A nanobody against a Patescibacteria peptidase A2 domain

Our story began with a glutamate on a short helix of the target, ringed by side chains from all three binding loops of a nanobody. The target was a peptidase A2 domain-containing protein from the Patescibacteria group. All structures and binding outcomes here were computed, and none was measured.

The target sequence, possibly one domain of the protein: MEFPYLQKDGQGFPVIQVTLHARSKEITVQALVDSGASFSVFRPEIAEYLGIQIERGKQVYLTGIGGRILGYMHKVSVTAGEKTFRCKIVFSKEFTVSFNLLGRDNFFMPFVVSFFEREKKTVLAAYEKL

The starting nanobody: EVQLVESGGGLVQPGGSLRLSCAASGFTIGEAWMSWVRQAPGKGLEWIGRIFLDGSTYYNPSLQSLVTISRDNSKNTLYLQMNSLRAEDTATYYCARPDLVEVFMDYWGQGTTVTVSS

Predicted structure:
């Protein structure tokens, strides 16, 4: 499945849509696909909307240029393209950027993830069953 | 259509207290996630805290003893109470509302300036 880059201030970003499912609620949000990130990190307001109690997840520290932030890892049912799977999502009340991140562990595992920089698109291709 | 207007800034002496207001229009503040952020002169943005739909709050750990976020739904207004102010608290203070669906689409106010000086 193909996702056009999001154009912002003359730059293209590999942004895709994903749907998070929790109990009787779901939300479709944009997220940045980041092969440099070890974990997926989502804004904490999404957890509140879905009824996820952030601090009940596994405590993790996320390290970046601006220092460390405290987050909590949850397994969340995620649909990306046409594939639905249990994805490890970190929610952090200290996460203050205006986007969500999709990192390698474990969002990338079901896909061949391709970045077509010239065509300005991201492609998720699900692995075939053997 | 969505507007956020901060007010209540000004000159305050060290050790003083100040309450900032953020008047919201175009949406109901009790149905929104909101944050306070500040920017000291020549510095980057520093996140202060956020309020969730259920009214619970979470603060920057370095500021949590000095600040309190609250809201008054009848006035459609968000508040930031600041205590024991010091010169390093001199900054422009902004309120913000996130857009959870689209990246880079948060709404910001114009800011209100606080100067802490003798």
């Amino acid at each position: 499945m193909e996702f056009p880059y999001l154009q912002k201030d003359g730059q293209g970003f590999p942004v895709i849509q994903v749907t998070l499912h929790a109990r009787s609620k779901e939300i479709t949000v944009q997220a940045l696909v980041d092969s440099g990130a070890s974990f997926s990190v989502f804004r904490p307001e999404i957890a509140e909307y879905l009824g996820i109690q952030i601090e009940r997840g596994k405590q993790v520290y996320l390290t970046g240029i601006g220092g460390r932030i405290l987050g909590y890892m949850h397994k969340v049912s995620v649909t990306a393209g046409e594939k639905t799977f249990r994805c490890k999502i970190v929610f952090s009340k200290e996460f203050t950027v205006s986007f969500n991140l999709l990192g390698r562990d474990n969002f990338f595992m079901p896909f061949v993830v391709s970045f077509f920089e010239r065509e300005k698109k991201t492609v998720l291709a699900a692995y075939e069953k053997l | 259509e969505v507007q956020l207007v901060e007010s209540g800034g000004g000159l305050v002496q060290p050790g003083g207290s100040l309450r900032l207001s953020c008047a919201a229009s175009g949406f109901t503040i009790g149905e929104a996630w909101m944050s306070w952020v500040r920017q000291a002169p020549g510095k980057g943005l520093e996140w202060i805290g956020r309020i969730f739909l259920d009214g619970s709050t979470y603060y920057n750990p370095s500021l949590q003893s000095l600040v309190t976020i609250s809201r008054d739904n009848s006035k459609n207004t968000l508040y930031l109470q600041m205590n024991s102010l010091r010169a390093e608290d001199t900054a422009t203070y902004y309120c913000a509302r996130p857009d959870l669906v689209e990246v880079f689409m948060d709404y910001w106010g114009q800011g209100t300036t606080v100067t802490v000086s003798s």

Numbering ran sequentially along each chain, with no antibody scheme. That glutamate was the target's Glu45, with Glu48 a turn away. The nanobody's CDR2 spanned their helix and the loop around target Lys93, while CDR3 reached the strands carrying target Lys8 and Gln30. Each mutant was made from the template, meaning the best design so far, and compared with it.

1. The edit p.Arg50Glu likely disfavored complex formation, and strongly. In CDR2, Arg50 had formed a salt bridge with target Glu45, rested against Pro44 and hydrogen-bonded to the backbone of Lys93 and Phe95. The mutant could not be placed reliably, presumably because glutamate would repel Glu45 and could not donate those bonds.

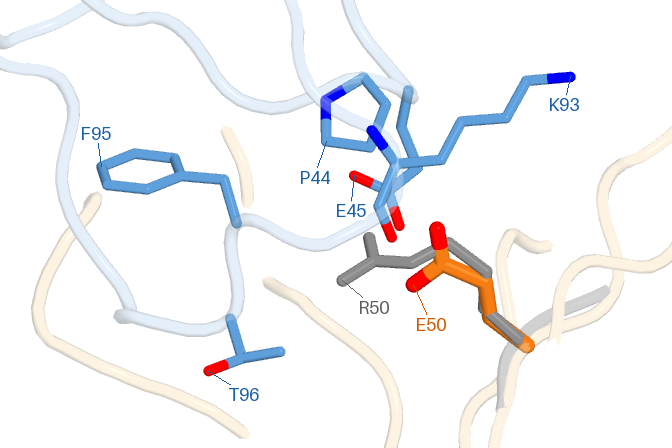
The edit p.Arg50Glu is overlaid on the template's pose near target Pro44, Glu45, Lys93 and Phe95, with the old side chain gray, the new one orange and target residues blue. Each close-up shows one of several predicted models, with close polar atoms joined by dashes; the text goes by what most predictions agree on, which may be fewer bonds.

2. For p.Glu102Gln + p.Phe104Asp, the prediction was improved binding, and this became the template. In CDR3, Phe104 had lain against target Leu6, Lys8, Phe13 and Phe99. Asp104 kept the Lys8 contact and a backbone bond to target Ser98, and added another hydrogen bond to that serine. Gln102 eased away from target Gln30, while the binder's Val103 reached Leu6. An acid beside a lysine made chemical sense, but neither edit was tested alone.

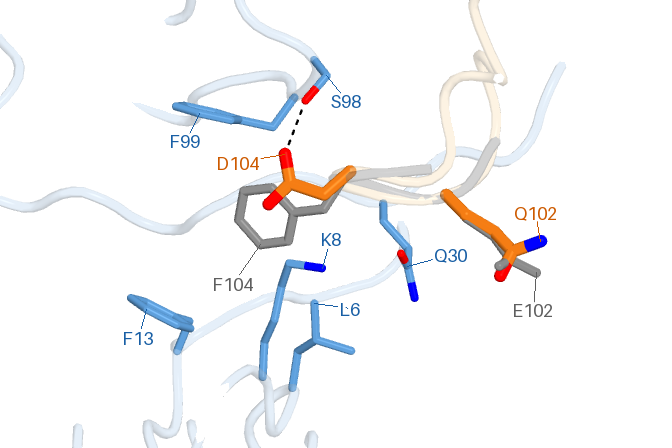
The edits p.Glu102Gln + p.Phe104Asp appear with target Leu6, Lys8, Gln30, Ser98 and Phe99.

3. The pair p.Asp54Ser + p.Gln102Lys probably made no real difference to binding, so the template stayed. In CDR2, Asp54 had held its negative charge near target Glu48, and serine offered a hydrogen bond instead. Lys102 settled against target Gln30. These contacts looked favorable, which left the unchanged outcome unexplained.

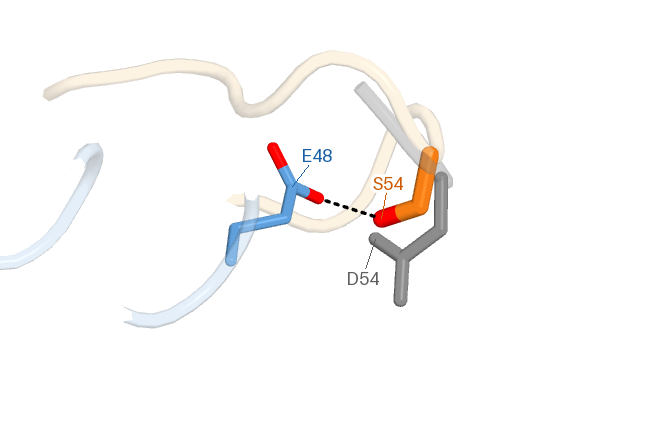
The edit p.Asp54Ser is shown beside target Glu48.

4. As far as predicted binding went, p.Arg50Asn + p.Leu53Trp was highly detrimental. Leu53 had touched target Glu48 and bonded to it through the backbone, but the mutant had no dependable pose. Asparagine, short and neutral, could not replace the salt bridge to target Glu45, although the bulky tryptophan may also have contributed.

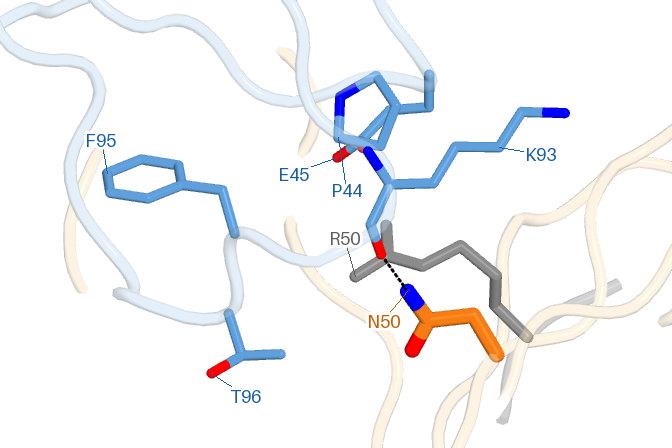
The edit p.Arg50Asn is drawn among target Pro44, Glu45, Lys93 and Phe95.

5. Together, p.Trp33Tyr + p.Asp54Ser likely disfavored complex formation. In CDR1, Trp33 had covered target Glu45 and Tyr49 and hydrogen-bonded to Glu48. Tyrosine touched both glutamates and bonded to the Glu45 backbone, but lost Tyr49, and the binder's Leu53 stopped packing against Glu48. The smaller ring was the likelier cause, since Ser54 had been tolerated in mutant 3.

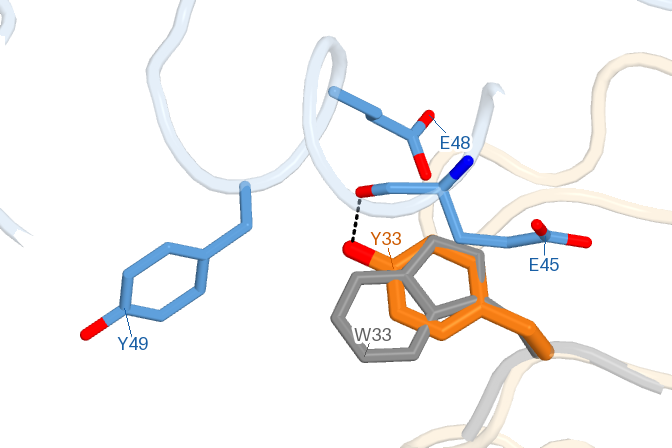
The edit p.Trp33Tyr appears with target Glu45, Glu48 and Tyr49.

6. For p.Tyr58Phe + p.Asp106Thr, modelling indicated impaired binding. Phe58 in CDR2 still lay against target Lys93 and Glu94, but lacked the hydroxyl that had bonded to Glu94. Thr106 in CDR3 gave up the salt bridge to target Arg43. The binder's Pro98 and Val103 also lost touch with target Glu45 and Val15, respectively, though Gln102 gained packing against Gln30. Either missing polar link could have mattered.

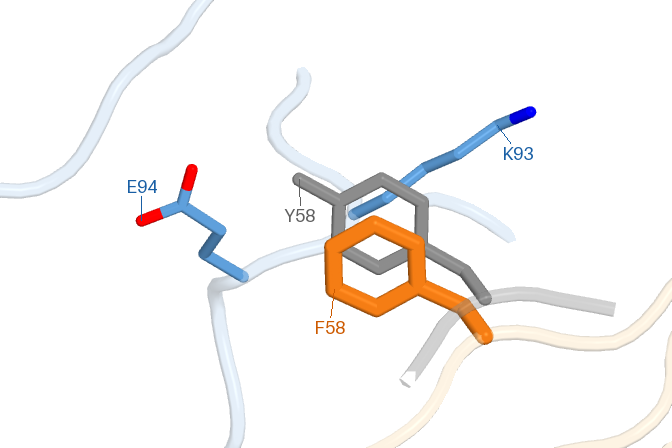
The edit p.Tyr58Phe is shown with target Lys93 and Glu94.

7. The pair p.Trp33Tyr + p.Phe52Trp probably impaired binding severely. Phe52 in CDR2 had nestled among target Pro44, Glu48 and Lys93, along the helix that Trp33 also touched. No trustworthy complex emerged, perhaps because resizing both rings spoiled the fit to that helix.

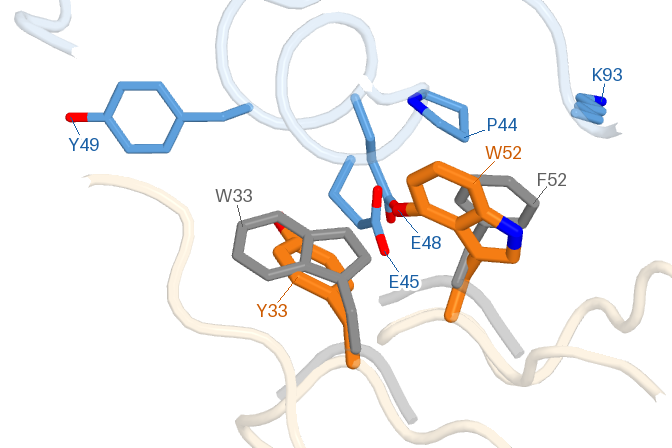
The edits p.Trp33Tyr + p.Phe52Trp appear with target Pro44, Glu45, Glu48, Tyr49 and Lys93.

8. In terms of computed binding, p.Phe52Trp + p.Asp54Ser was detrimental. Trp52 added contact with target Glu45, and Ser54 kept the backbone bond to Glu48. However, the binder's Arg50 came off target Pro44, and its Tyr58 lost the bond to Glu94. The larger ring may have disturbed its neighbors.

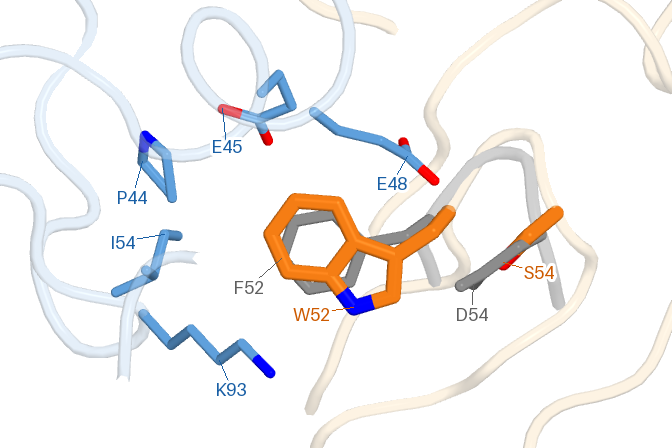
The edits p.Phe52Trp + p.Asp54Ser are drawn with target Pro44, Glu45, Glu48 and Lys93.

9. The combination p.Leu100Tyr + p.Val103Gln likely disfavored complex formation by a wide margin. In CDR3, Leu100 had leaned on target Glu45 and Ile46, and Val103 on Leu6, Val15, Gln30 and Phe99. The mutant's placement was uncertain. Larger, more polar side chains plausibly suited these mostly greasy patches poorly, though their effects could not be separated.

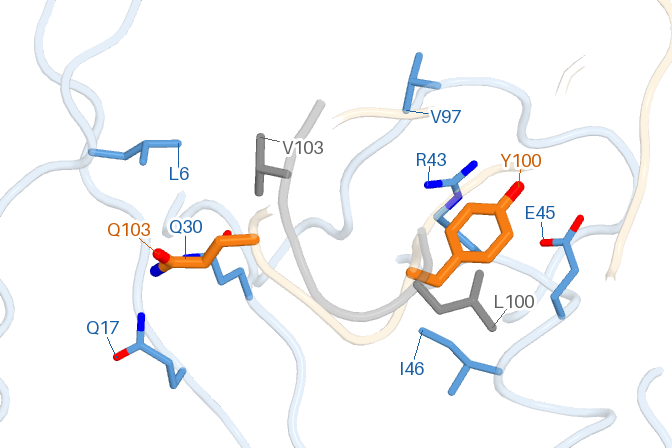
The edits p.Leu100Tyr + p.Val103Gln are overlaid on the template's pose near target Leu6, Gln30, Glu45 and Ile46.

10. For p.Asp54Ser + p.Gln102Arg, the computation gave improved binding, and both edits entered the template. Ser54 again replaced a like-charge pairing with a hydrogen bond to target Glu48, while Arg102, like glutamine before it, only grazed target Gln30 and Ser98. Mutant 3 differed solely in having lysine at 102, and the contacts did not explain arginine's advantage.

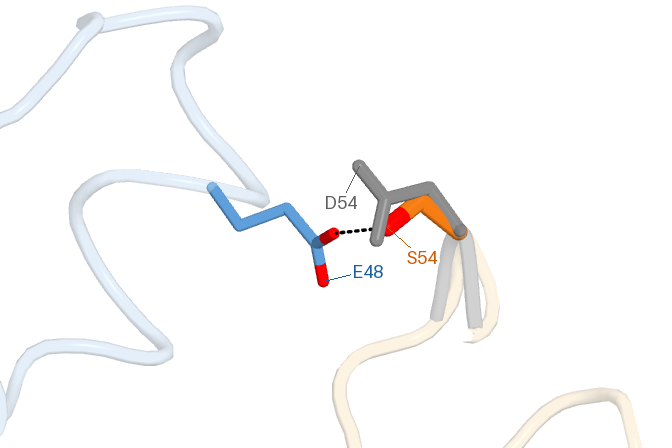
The edit p.Asp54Ser is drawn next to target Glu48.

11. On its own, p.Phe52Trp probably impaired binding greatly. Both rings touched target Pro44, Glu45, Glu48 and Lys93, so the contacts offered no explanation. This time the loss belonged to tryptophan alone, perhaps through a strained fit.

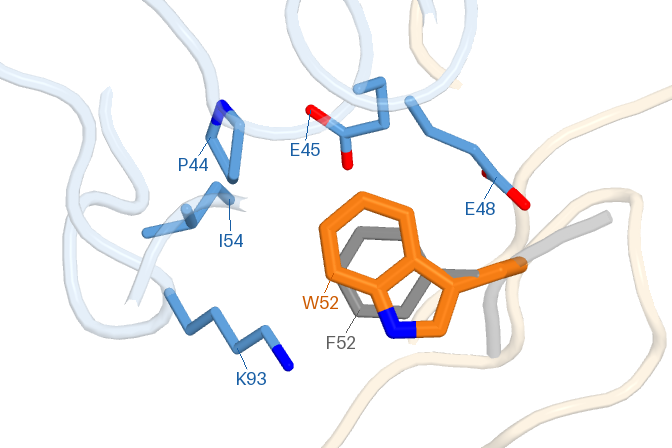
The edit p.Phe52Trp appears among target Pro44, Glu45, Glu48 and Lys93.

12. As for expected binding, p.Phe52Gly + p.Leu53Val was very detrimental. Glycine removed the ring between the target helix and Lys93, and valine shortened the side chain beside target Glu48. No convincing pose remained, possibly reflecting lost packing and a floppier CDR2.

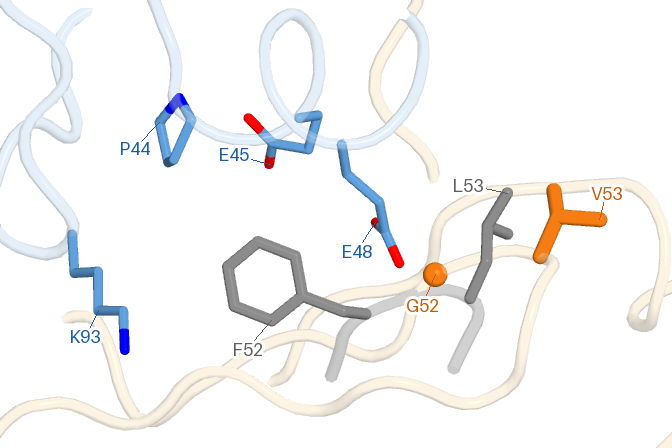
The edits p.Phe52Gly + p.Leu53Val are shown with target Pro44, Glu45, Glu48 and Lys93.

13. The edit p.Trp33Arg likely disfavored complex formation sharply, leaving no reliable bound arrangement. A positive charge might have seemed suited to target Glu45 and Glu48. Taken with mutant 5, the result suggested that this spot preferred tryptophan's broad ring, which also reached target Tyr49.

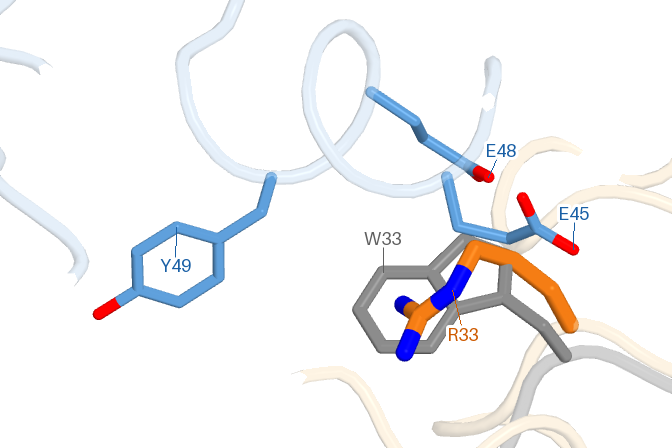
The edit p.Trp33Arg is drawn with target Glu45, Glu48 and Tyr49.

14. For p.Pro98Ile, the prediction was improved binding, and the mutant became the template. Isoleucine touched target Glu45, as proline had. Further along CDR3, the backbone of Asp99 gained a bond to target Arg43 and Leu100 reached target Ile27, although Leu53 in CDR2 lost its packing against Glu48. Removing proline's constraint may have let the loop settle more closely.

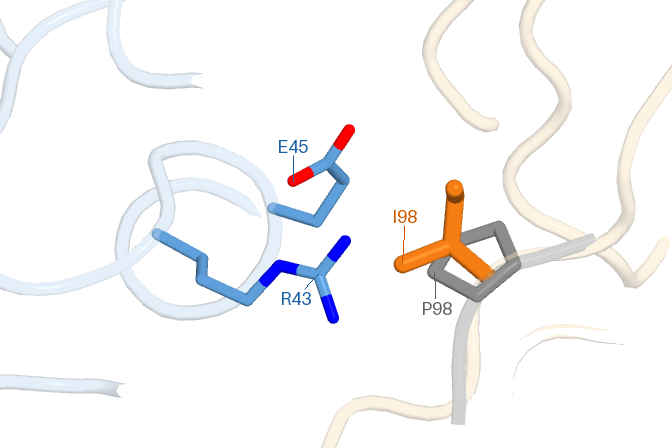
The edit p.Pro98Ile appears beside target Arg43 and Glu45.

15. The edit p.Phe52Gln probably impaired binding badly, and the nanobody could not be positioned with confidence. A flexible polar side chain apparently could not stand in for the flat ring against target Pro44, Glu45, Glu48 and Lys93.

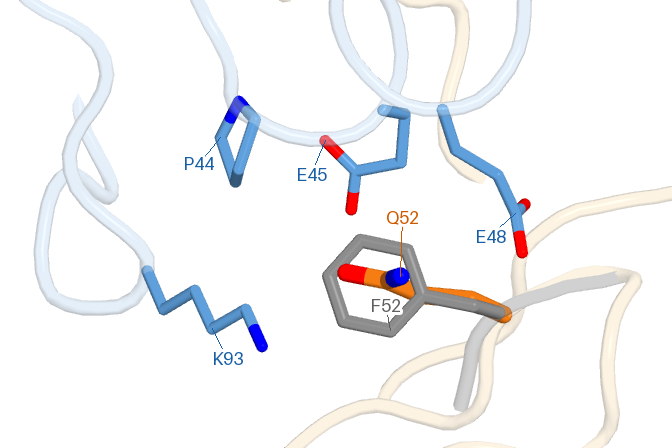
The edit p.Phe52Gln is overlaid on the template's pose near target Pro44, Glu45, Glu48 and Lys93.

16. As far as modelled binding went, p.Tyr58Phe + p.Val101Phe was detrimental. Phe101 in CDR3 kept the backbone bond to target Gln30 and added contact with Ile27, and the binder's Leu53 regained its packing against Glu48. Yet position 58 again lost its bond to target Glu94. That echo of mutant 6 implicated the hydroxyl without isolating it.

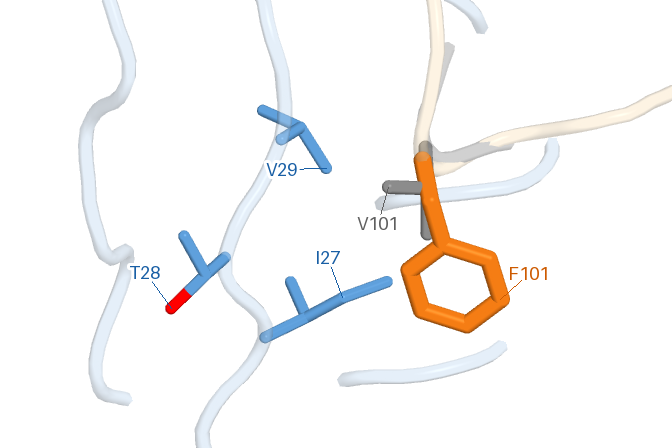
The edit p.Val101Phe is shown with target Ile27, Thr28 and Val29.

17. The pair p.Phe52Trp + p.Ser54Asp likely disfavored complex formation heavily. Trp52 gained contact with target Ile54 and a hydrogen bond to Glu45, but the binder's Asp54 again put negative charge beside Glu48. Its Tyr58 lost the bond to target Glu94, and its Asp104 lost a salt bridge that the template made with target Lys8. The local gains apparently could not offset the wider disruption.

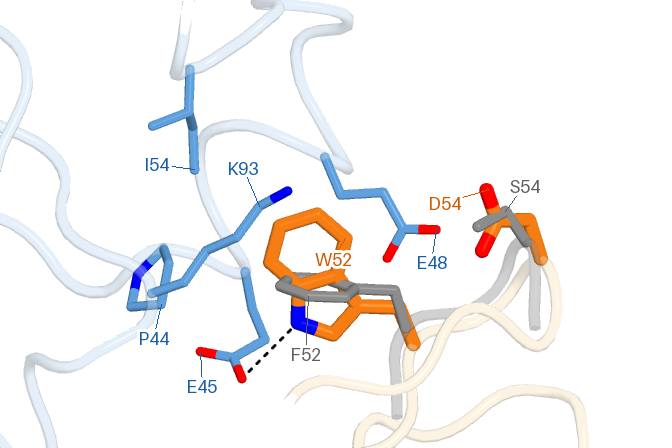
The edits p.Phe52Trp + p.Ser54Asp appear with target Pro44, Glu45, Glu48, Ile54 and Lys93.

The best design overall was mutant 14, carrying p.Asp54Ser + p.Pro98Ile + p.Glu102Arg + p.Phe104Asp. It was predicted to bind far better than the start, with a confidently modelled interface.

Its sequence: EVQLVESGGGLVQPGGSLRLSCAASGFTIGEAWMSWVRQAPGKGLEWIGRIFLSGSTYYNPSLQSLVTISRDNSKNTLYLQMNSLRAEDTATYYCARIDLVRVDMDYWGQGTTVTVSS

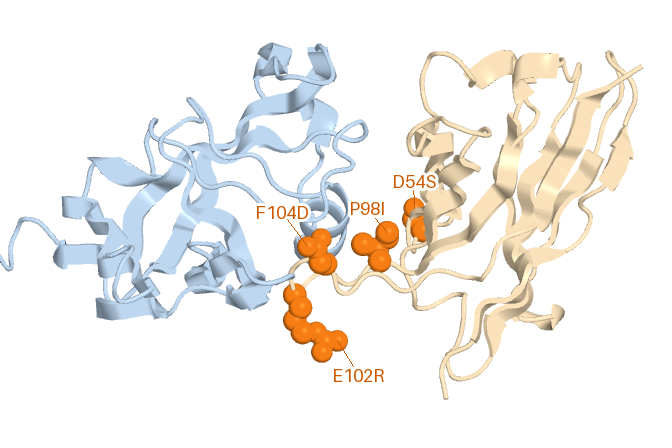
The whole final complex is shown with the target pale blue, the binder pale orange and the side chains changed from the start as orange spheres.

So what did this target want? Around its acidic helix, the predictions favored a binder with tryptophan at 33, a positive arginine at 50 and phenylalanine at 52. They also favored designs that kept Tyr58 bonded to target Glu94, Asp106 paired with target Arg43, and the aliphatic Leu100 and Val103, though that evidence came from paired edits. Predicted gains came with isoleucine at 98, with neutral Ser54 alongside Arg102, and with the pair that removed the acid at 102 and placed one at 104, near target Lys8. The things to avoid were losing the charge at 50, replacing the broad ring at 33, and making 52 larger, smaller or polar, even when the replacement touched more of the target.